# Designing a minibinder for a Sporolactobacillus glycosyl transferase

Our target was a group 2 family glycosyl transferase from Sporolactobacillus inulinus.

Target sequence: MLNKISEFDEKYFNIYLSFLERTLVLSEFDVFEELLDIKKSFNVDINIKIGHLLYHYQFADLAVQFYQQAGNKHFDEQAYLNIIKEFKKQNMSREAFNFALEALNKGFTHFTLVEEVVEFTGETKDKAIQQQKYEIFKFVLNLFPDSSELQNLIIKAS

Starting binder: MSKKEDEILEALFLRAAELLNAMNALDAEEFEVSRTMTNRKKRKARIAELKAEDGKYMVQFEPVARQIIARTGLNGIGIANFFKYYMRKAQ

Co-folded model of the target and the binder:
């Protein structure tokens, strides 16, 4: 007998969301009406997982709302990457830069974060950022001291 | 549902839950390492170890998940009901 989402203990709902998330590579699931009509607030881990699922199924605006309900101090790397991708689609390059820099400061290491920081720093006309251009490049070089890809990216952006 | 099918589904859902719990624990450790370990070289190495261990569980999980999907024909909240039912029953 099927139960509504509101009737689940977070433990069982979290296991279910983990199942869905891990089976996305099998590519046989559709977003269910139950997930689109969620009115209940869950814990931060569940909200992040719902965000990942909604983003995968191309409900990006709703996905961002669930990430925001969790709060940015709880974002995992994938949440940052998904939000940055949305900012770039909307030509919000400053916001993408800010989120990428925040993620790097938290210790996340995906190279897309570095690309966003270096490329915006090189292209921006913001005088405050241009004044800090050398310090920003030094910061990311210290994070990835052996990366030839980063060194080439910084040369290009200079 | 037959008793035999119920026993097969129970074993599948409990095994899936076991593997998902293990992978969730690795995800949680990776998150804590990424936020708390200050040495970047050691942090990167530890995260790589955790991702590799997660991959070992994922290899075991995939065939279990495929059988659950094939046998139930479910791809939605109905799977959550099966997890709830079998996990409670096993306690």
């Amino acid at each position: 007998m099927l139960n509504k989402i509101s009737e689940f203990d977070e433990k069982y709902f979290n296991i279910y969301l983990s199942f869905l998330e891990r089976t996305l590579v099998l590519s046989e699931f559709d977003v269910f009406e139950e997930l689109l009509d969620i009115k209940k607030s869950f814990n931060v881990d569940i909200n992040i997982k719902i965000g990942h699922l909604l983003y995968h199924y191309q409900f990006a605006d709703l996905a961002v709302q669930f990430y925001q309900q969790a709060g940015n101090k709880h974002f995992d790397e994938q949440a940052y990457l998904n939000i940055i991708k949305e900012f770039k689609k909307q030509n919000m390059s400053r916001e993408a830069f800010n989120f990428a820099l925040e993620a790097l400061n938290k210790g996340f290491t995906h190279f897309t974060l570095v690309e966003e920081v270096v490329e915006f720093t090189g292209e921006t006309k913001d005088k405050a950022i241009q004044q800090q251009k050398y310090e920003i490049f030094k910061f990311v070089l210290n994070l990835f001291p052996d990366s030839s890809e980063l060194q080439n990216l910084i040369i290009k952006a200079s | 549902m037959s008793k035999k099918e119920d026993e097969i589904l129970e074993a599948l859902f409990l095994r899936a839950a076991e593997l998902l719990n293990a992978m969730n624990a690795l995800d949680a450790e990776e998150f804590e390492v990424s936020r708390t370990m200050t040495n970047r070289k050691k942090r990167k190495a530890r995260i790589a170890e955790l991702k590799a261990e997660d991959g070992k569980y994922m290899v075991q999980f995939e065939p279990v998940a495929r059988q659950i999907i094939a046998r139930t024909g479910l791809n939605g909240i109905g799977i959550a009901n099966f997890f709830k039912y079998y996990m409670r029953k096993a306690q």

Every structure and binding effect here was predicted by computation, and none was measured.

## Candidate 1

We began with L20Q/N81L. The binder's L20, in helix 1, lay against target I15, S18, F19 and R22, while N81, in helix 3, touched target L2.

The modelled interaction became much weaker, so the starting binder remained our reference, the best design so far. No reliable bound arrangement emerged. Polar glutamine may have suited leucine's largely greasy surroundings poorly, although N81L could also have contributed.

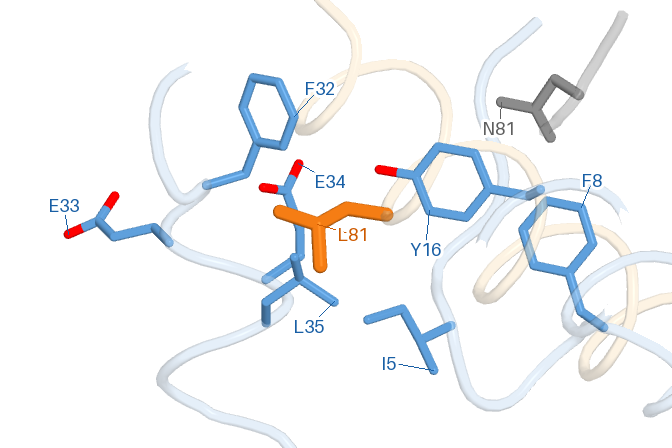
N81L laid onto the reference pose near target I5, F8 and Y16, with the old side chain gray, the new one orange and target residues blue. Dashes in these pictures mark polar contacts in a single prediction; the text follows the consensus of the predictions, so the two can differ.

## Candidate 2

Next came N21Y/I79L. In helix 1, N21 grazed target I15; in helix 3, I79 rested on target Y16 and F19.

This pair weakened the modelled interaction and was dropped. Yet tyrosine settled against I15, and leucine kept isoleucine's partners while reaching target F29. The contacts did not explain the decline.

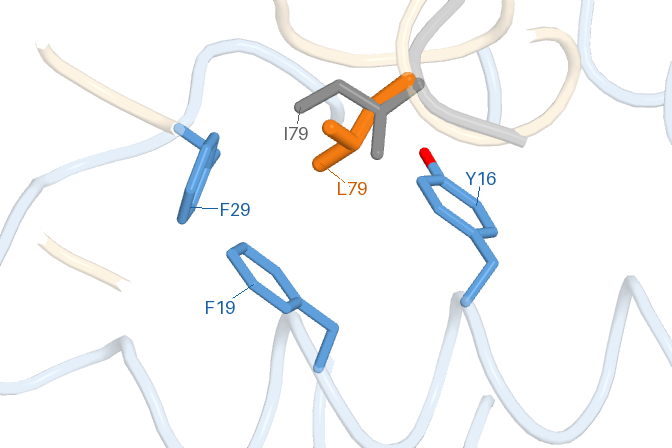
I79L with target Y16, F19 and F29.

## Candidate 3

L20Y/F61Q changed two neighbours of target F19 and R22. The binder's L20 also touched target I15 and S18, and F61, in helix 2, touched target T23.

We saw a far weaker modelled interaction and kept the reference. The binder could not be placed with confidence. Tyrosine may have been too bulky at 20, or glutamine a poor replacement for the nonpolar ring at 61.

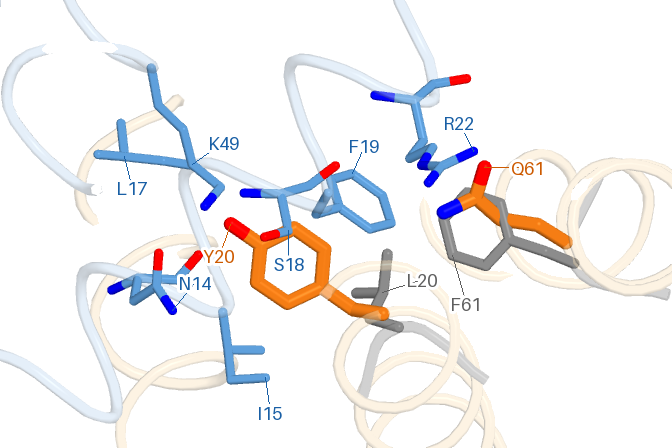
L20Y/F61Q on the reference pose, near target I15, S18, F19 and R22.

## Candidate 4

Now consider A17R/S34H/A80L/K84R. In helix 1, A17 skimmed target I15, and S34 skimmed target K106 and F108. In helix 3, A80 met target F8 and Y16, and K84 lay on target Y12.

The modelled interaction grew stronger, and this became the reference. R17 leaned on I15, while H34 hydrogen-bonded to the K106 backbone and lay against target G107 and F108. L80 reached target Y12, F13 and Y16, and R84 stayed on Y12. Larger side chains probably covered these surfaces better, though no single substitution could claim the gain.

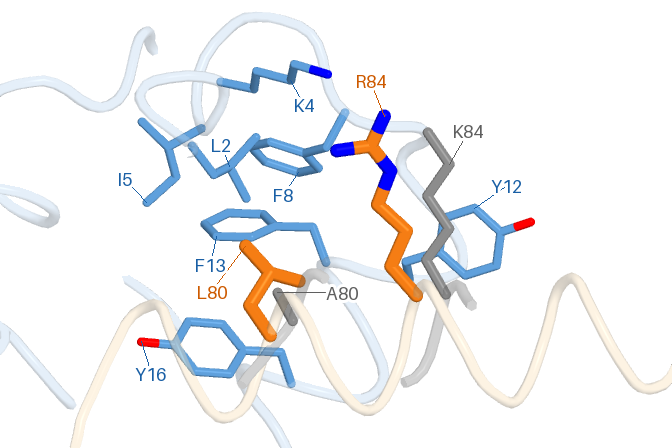
A80L/K84R with target F8, Y12, F13 and Y16.

## Candidate 5

In M23W/D54E/E62L/I79Y, the binder's M23 had touched target R22, and D54 had formed a salt bridge with it. E62, in helix 2 like D54, had met target L26, and I79 target Y16 and F19.

The result was a much weaker modelled interaction, and we set it aside. With no dependable pose to inspect, we could only suspect that the new rings crowded the surface around F19 and R22.

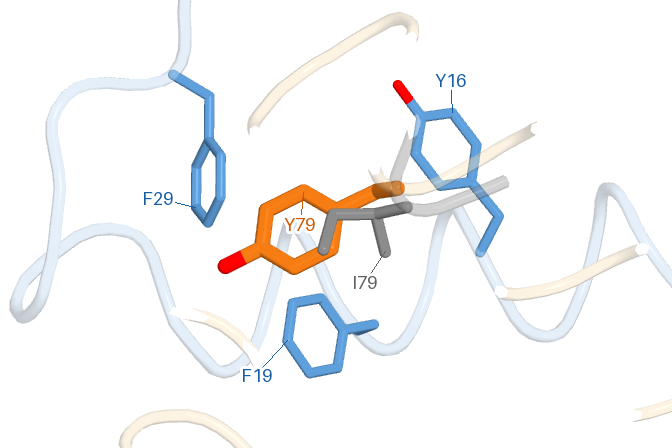
I79Y on the reference pose, beside target Y16, F19 and F29.

## Candidate 6

F61W/A65G/I79L/R88Y spanned helices 2 and 3. The binder's F61, A65 and I79 all bordered target F19, and R88 rested on target Y12.

Here the modelled interaction weakened sharply, leaving the reference unchanged. L79 and Y88 kept their predecessors' partners, but W61 lost target T23 and G65 made no lasting contact. The binder shifted, gaining a salt bridge from R66 to target E28, while helix 1 lost its contacts with target H74, K106 and F108. Tryptophan's bulk, or glycine's tendency to loosen helices, may have disturbed the fit.

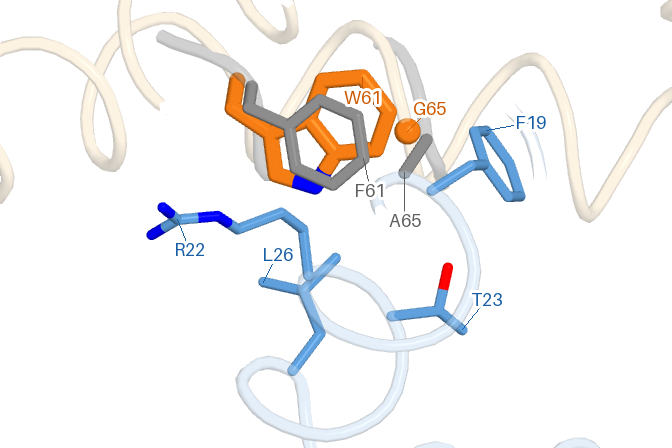
F61W/A65G near target F19, R22, T23 and L26, with the old binder laid onto the new pose.

## Candidate 7

R66Y/I77Y introduced tyrosine where helix 2 met target L26 and where helix 3 met target E34.

A weaker modelled interaction followed, so neither was retained. Each tyrosine kept the old partner, but the binder moved: its I69 gained target F19 and T23, while its loop residue N75 left target F29. Accommodating the rings may have cost more than it returned.

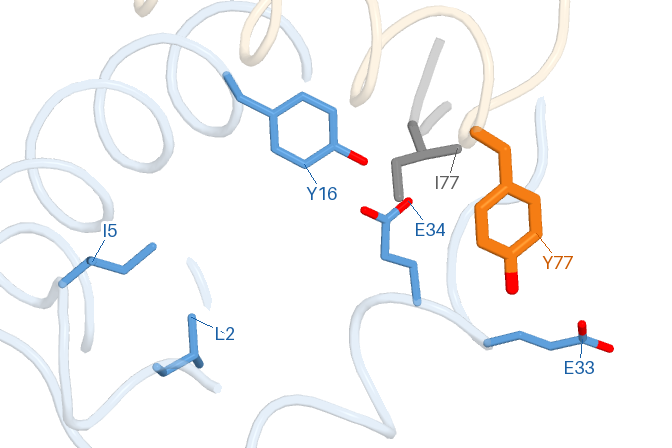
I77Y with target I5, Y16, E33 and E34.

## Candidate 8

What about A65R/M87F? The small A65 in helix 2 faced target F19, and M87 in helix 3 touched target Y12 and I15.

The modelled interaction was far weaker, and the reference stood. R65 added target T23 and F87 kept methionine's partners, but the pose moved, separating binder F31 and H34 from target H74, K106 and F108. Since the candidate with glycine at 65 had also shifted, alanine's size may have suited that space.

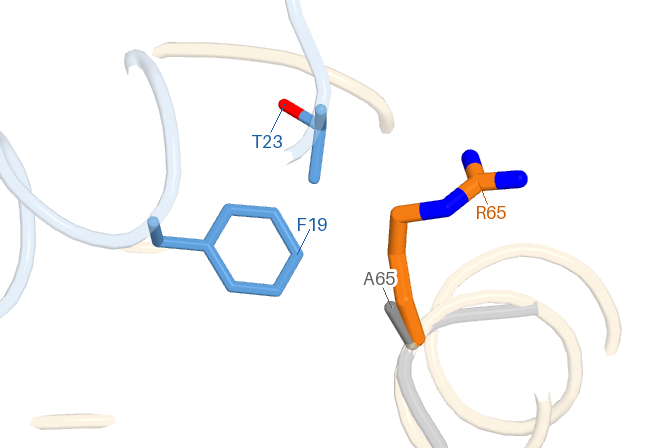
A65R beside target F19 and T23, with the old binder laid onto the new pose.

## Candidate 9

Both substitutions in N24D/H34Y fell in helix 1. N24 hydrogen-bonded to target S18. H34 bonded to the backbone of target K106 and lay against target G107 and F108.

Together they strengthened the modelled interaction, giving us a new reference. D24 kept the S18 bond and added a salt bridge to target K49. Y34 gave up the backbone bond but stayed on G107 and F108. The charge pair, the broader ring or both could have been responsible.

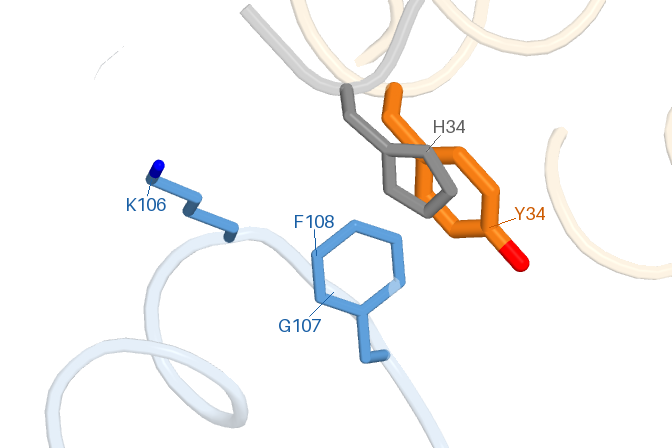
H34Y with target K106, G107 and F108.

## Candidate 10

Y34R/R40E/D54K/L80K altered charges on every helix. The binder's Y34 had covered target G107 and F108, R40 had touched target L143, and D54 had paired with target R22. L80 had nestled among target F8, Y12, F13 and Y16.

The modelled interaction got weaker, and we discarded the set. R34 bonded to the G107 backbone, and K80 traded F8 for a salt bridge with target E34. However, E40 and K54 scarcely reached their partners, and binder R88 left Y12. Replacing an attraction to R22 with a like charge was one plausible cost.

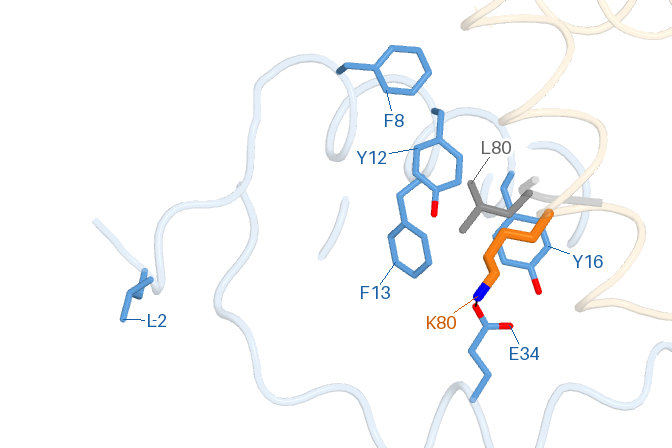
L80K with target F8, Y12, F13, Y16 and E34.

## Candidate 11

We then had F83Y/Q91N. F83, in helix 3, sat against target I15 and F19, while the binder's terminal Q91 brushed target K11 and Y12.

This candidate gave a weaker modelled interaction and was not kept. Y83 held the same partners, but N91 had no stable contact. Elsewhere, binder R17 left I15 and binder L80 left Y12. Tyrosine's hydroxyl may have been awkward in a nonpolar spot.

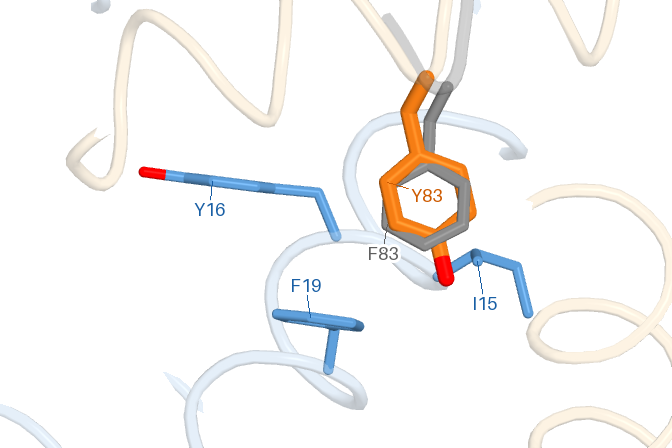
F83Y with target I15, Y16 and F19.

## Candidate 12

In Y34D/E62L, the binder's Y34 had lain on target G107 and F108, and its E62 on target L26.

The modelled interaction fell steeply, so the reference stayed. Neither new side chain held onto the target, although binder L80 picked up target I5. Short, charged aspartate probably could not replace the ring, and leucine at 62 made no lasting contact with L26 despite their matching chemistry.

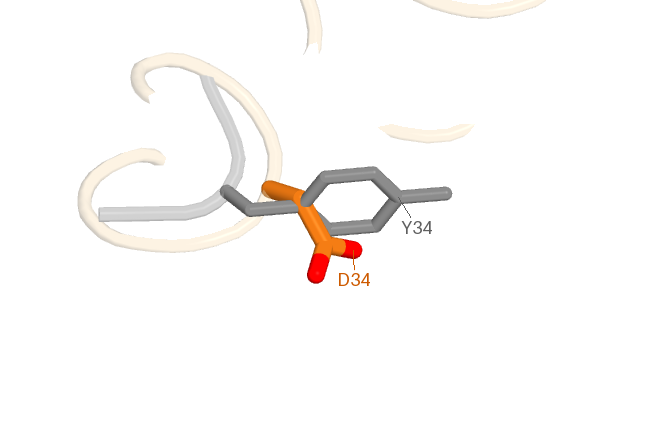
Y34D, with the old binder laid onto the new pose and no target residue near enough to draw.

## Candidate 13

Next was E62Y/I69W/G76P/R84N. In helix 2, E62 touched target L26 and I69 touched target F29. The backbone of loop residue G76 hydrogen-bonded to target Y16, and R84 lay on target F8 and Y12.

The modelled interaction came out weaker, and we kept the reference. The binder adopted a different pose. Y62 spread across the target's F19 region and bonded to its E28, W69 met target V31, E34 and L35, and N84 bonded to Y12. P76 touched F19 and L35 without the Y16 bond. Proline, which restricts the backbone and lacks an amide hydrogen, may have encouraged the rearrangement.

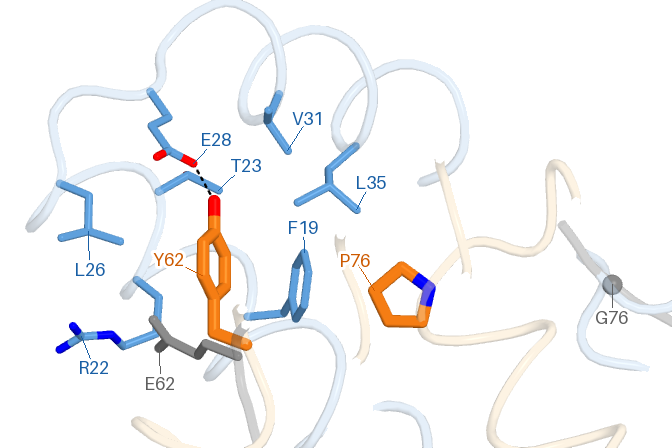
E62Y/G76P near target F19, R22, L26, E28 and L35, with the old binder laid onto the new pose.

## Candidate 14

F61D/M87W replaced the binder's phenylalanine against target F19, R22 and T23, and its methionine against target Y12 and I15.

Once combined, these made the modelled interaction much weaker, and both were dropped. No trustworthy pose was found. Aspartate might have paired with R22, but presumably could not cover F19 as the ring had. Tryptophan may also have crowded position 87.

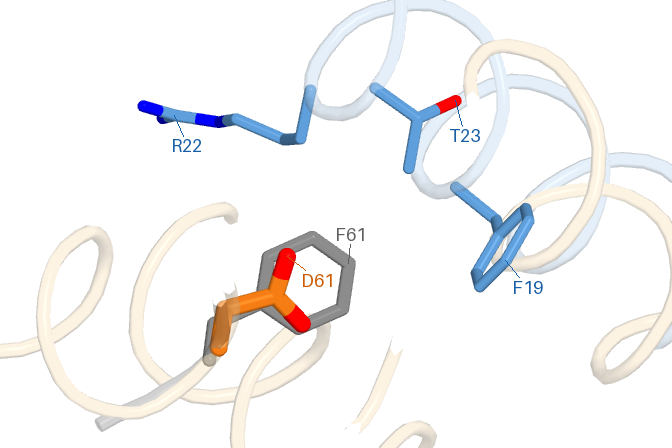
F61D on the reference pose, near target F19, R22 and T23.

## Candidate 15

In R40N/L80A/F83Q/R84D, the binder's R40 had touched target L143. Its L80 and R84 had covered the aromatic patch around target Y12, and F83 had met target I15 and F19.

We got a far weaker modelled interaction, and the reference held. N40 and Q83 lost steady contact, A80 retained only target Y16, and D84 hardly reached Y12. The pose slid, and binder M87 left I15. Stripping so much nonpolar surface from helix 3 was the likely problem.

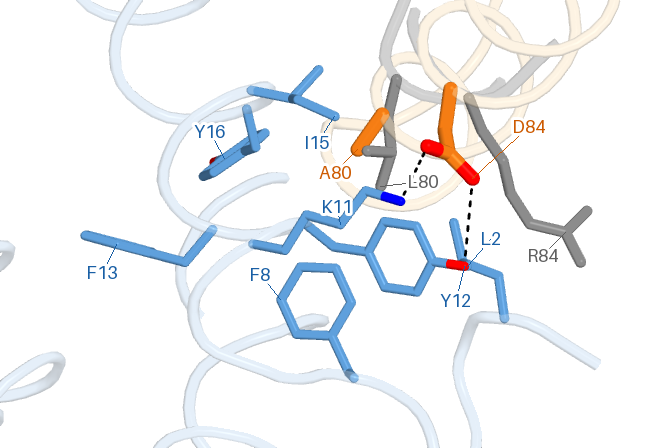
L80A/R84D with target F8, Y12, F13 and Y16.

## Candidate 16

D24N/Y34S/L80A/R84K restored starting residues. The binder's D24 had engaged target S18 and K49, Y34 had covered target G107 and F108, and L80 and R84 had shared target F8 and Y12.

The modelled interaction weakened greatly, and the reference remained. N24 lost the salt bridge, S34 lost G107, A80 lost Y12 and target F13, and K84 lost F8. New contacts from binder F31 to target K73 and binder I77 to target I5 apparently did not compensate. These positions mattered as a group, since retaining binder R17 was not enough.

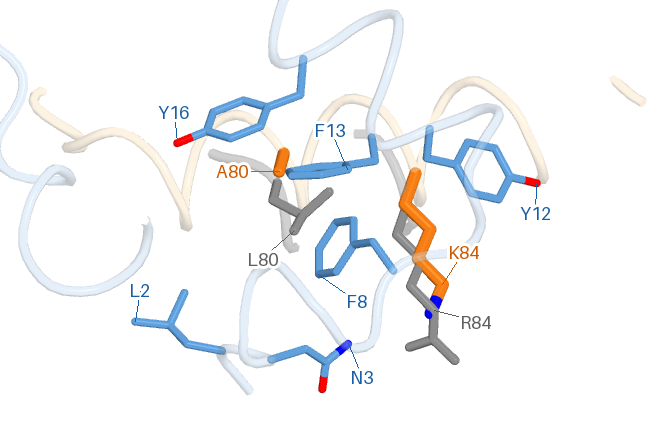
L80A/R84K with target F8, Y12, F13 and Y16.

## What the predictions favored

Candidate 9 was the best overall, carrying A17R/N24D/S34Y/A80L/K84R. Its modelled interaction was far stronger than the starting binder's, and its interface was confidently predicted.

Final binder: MSKKEDEILEALFLRARELLNAMDALDAEEFEVYRTMTNRKKRKARIAELKAEDGKYMVQFEPVARQIIARTGLNGIGILNFFRYYMRKAQ

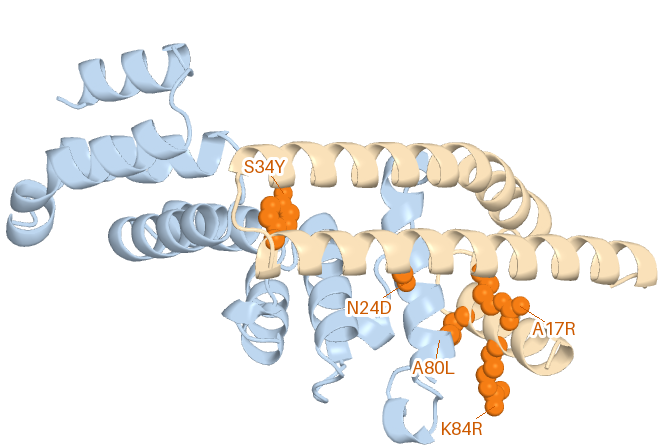
The final complex, with the target pale blue, the binder pale orange and side chains differing from the start shown as orange spheres.

Because substitutions always came in groups, preferences at individual positions remained inferences. The predictions favored a close nonpolar fit around target I15, Y16 and F19, supplied by binder L20, F61, I79, F83 and M87, with a small alanine at 65. They also favored leucine at binder position 80 and a long arginine at 84 against the target's aromatic F8 and Y12, and a ring at binder position 34 over target G107 and F108.

Around that core, the preferred design placed acids opposite the target's basic residues: binder D27 and D54 against R22, and binder D24 against K49. It also kept glycine at 76, whose backbone bonded to target Y16.

The predictions argued against polar or bulkier replacements in the core, trimming the side chains at binder positions 34 and 80, and putting a positive charge opposite target R22. New contacts alone were a poor guide, since every candidate that moved the binder from its established pose had a weaker modelled interaction.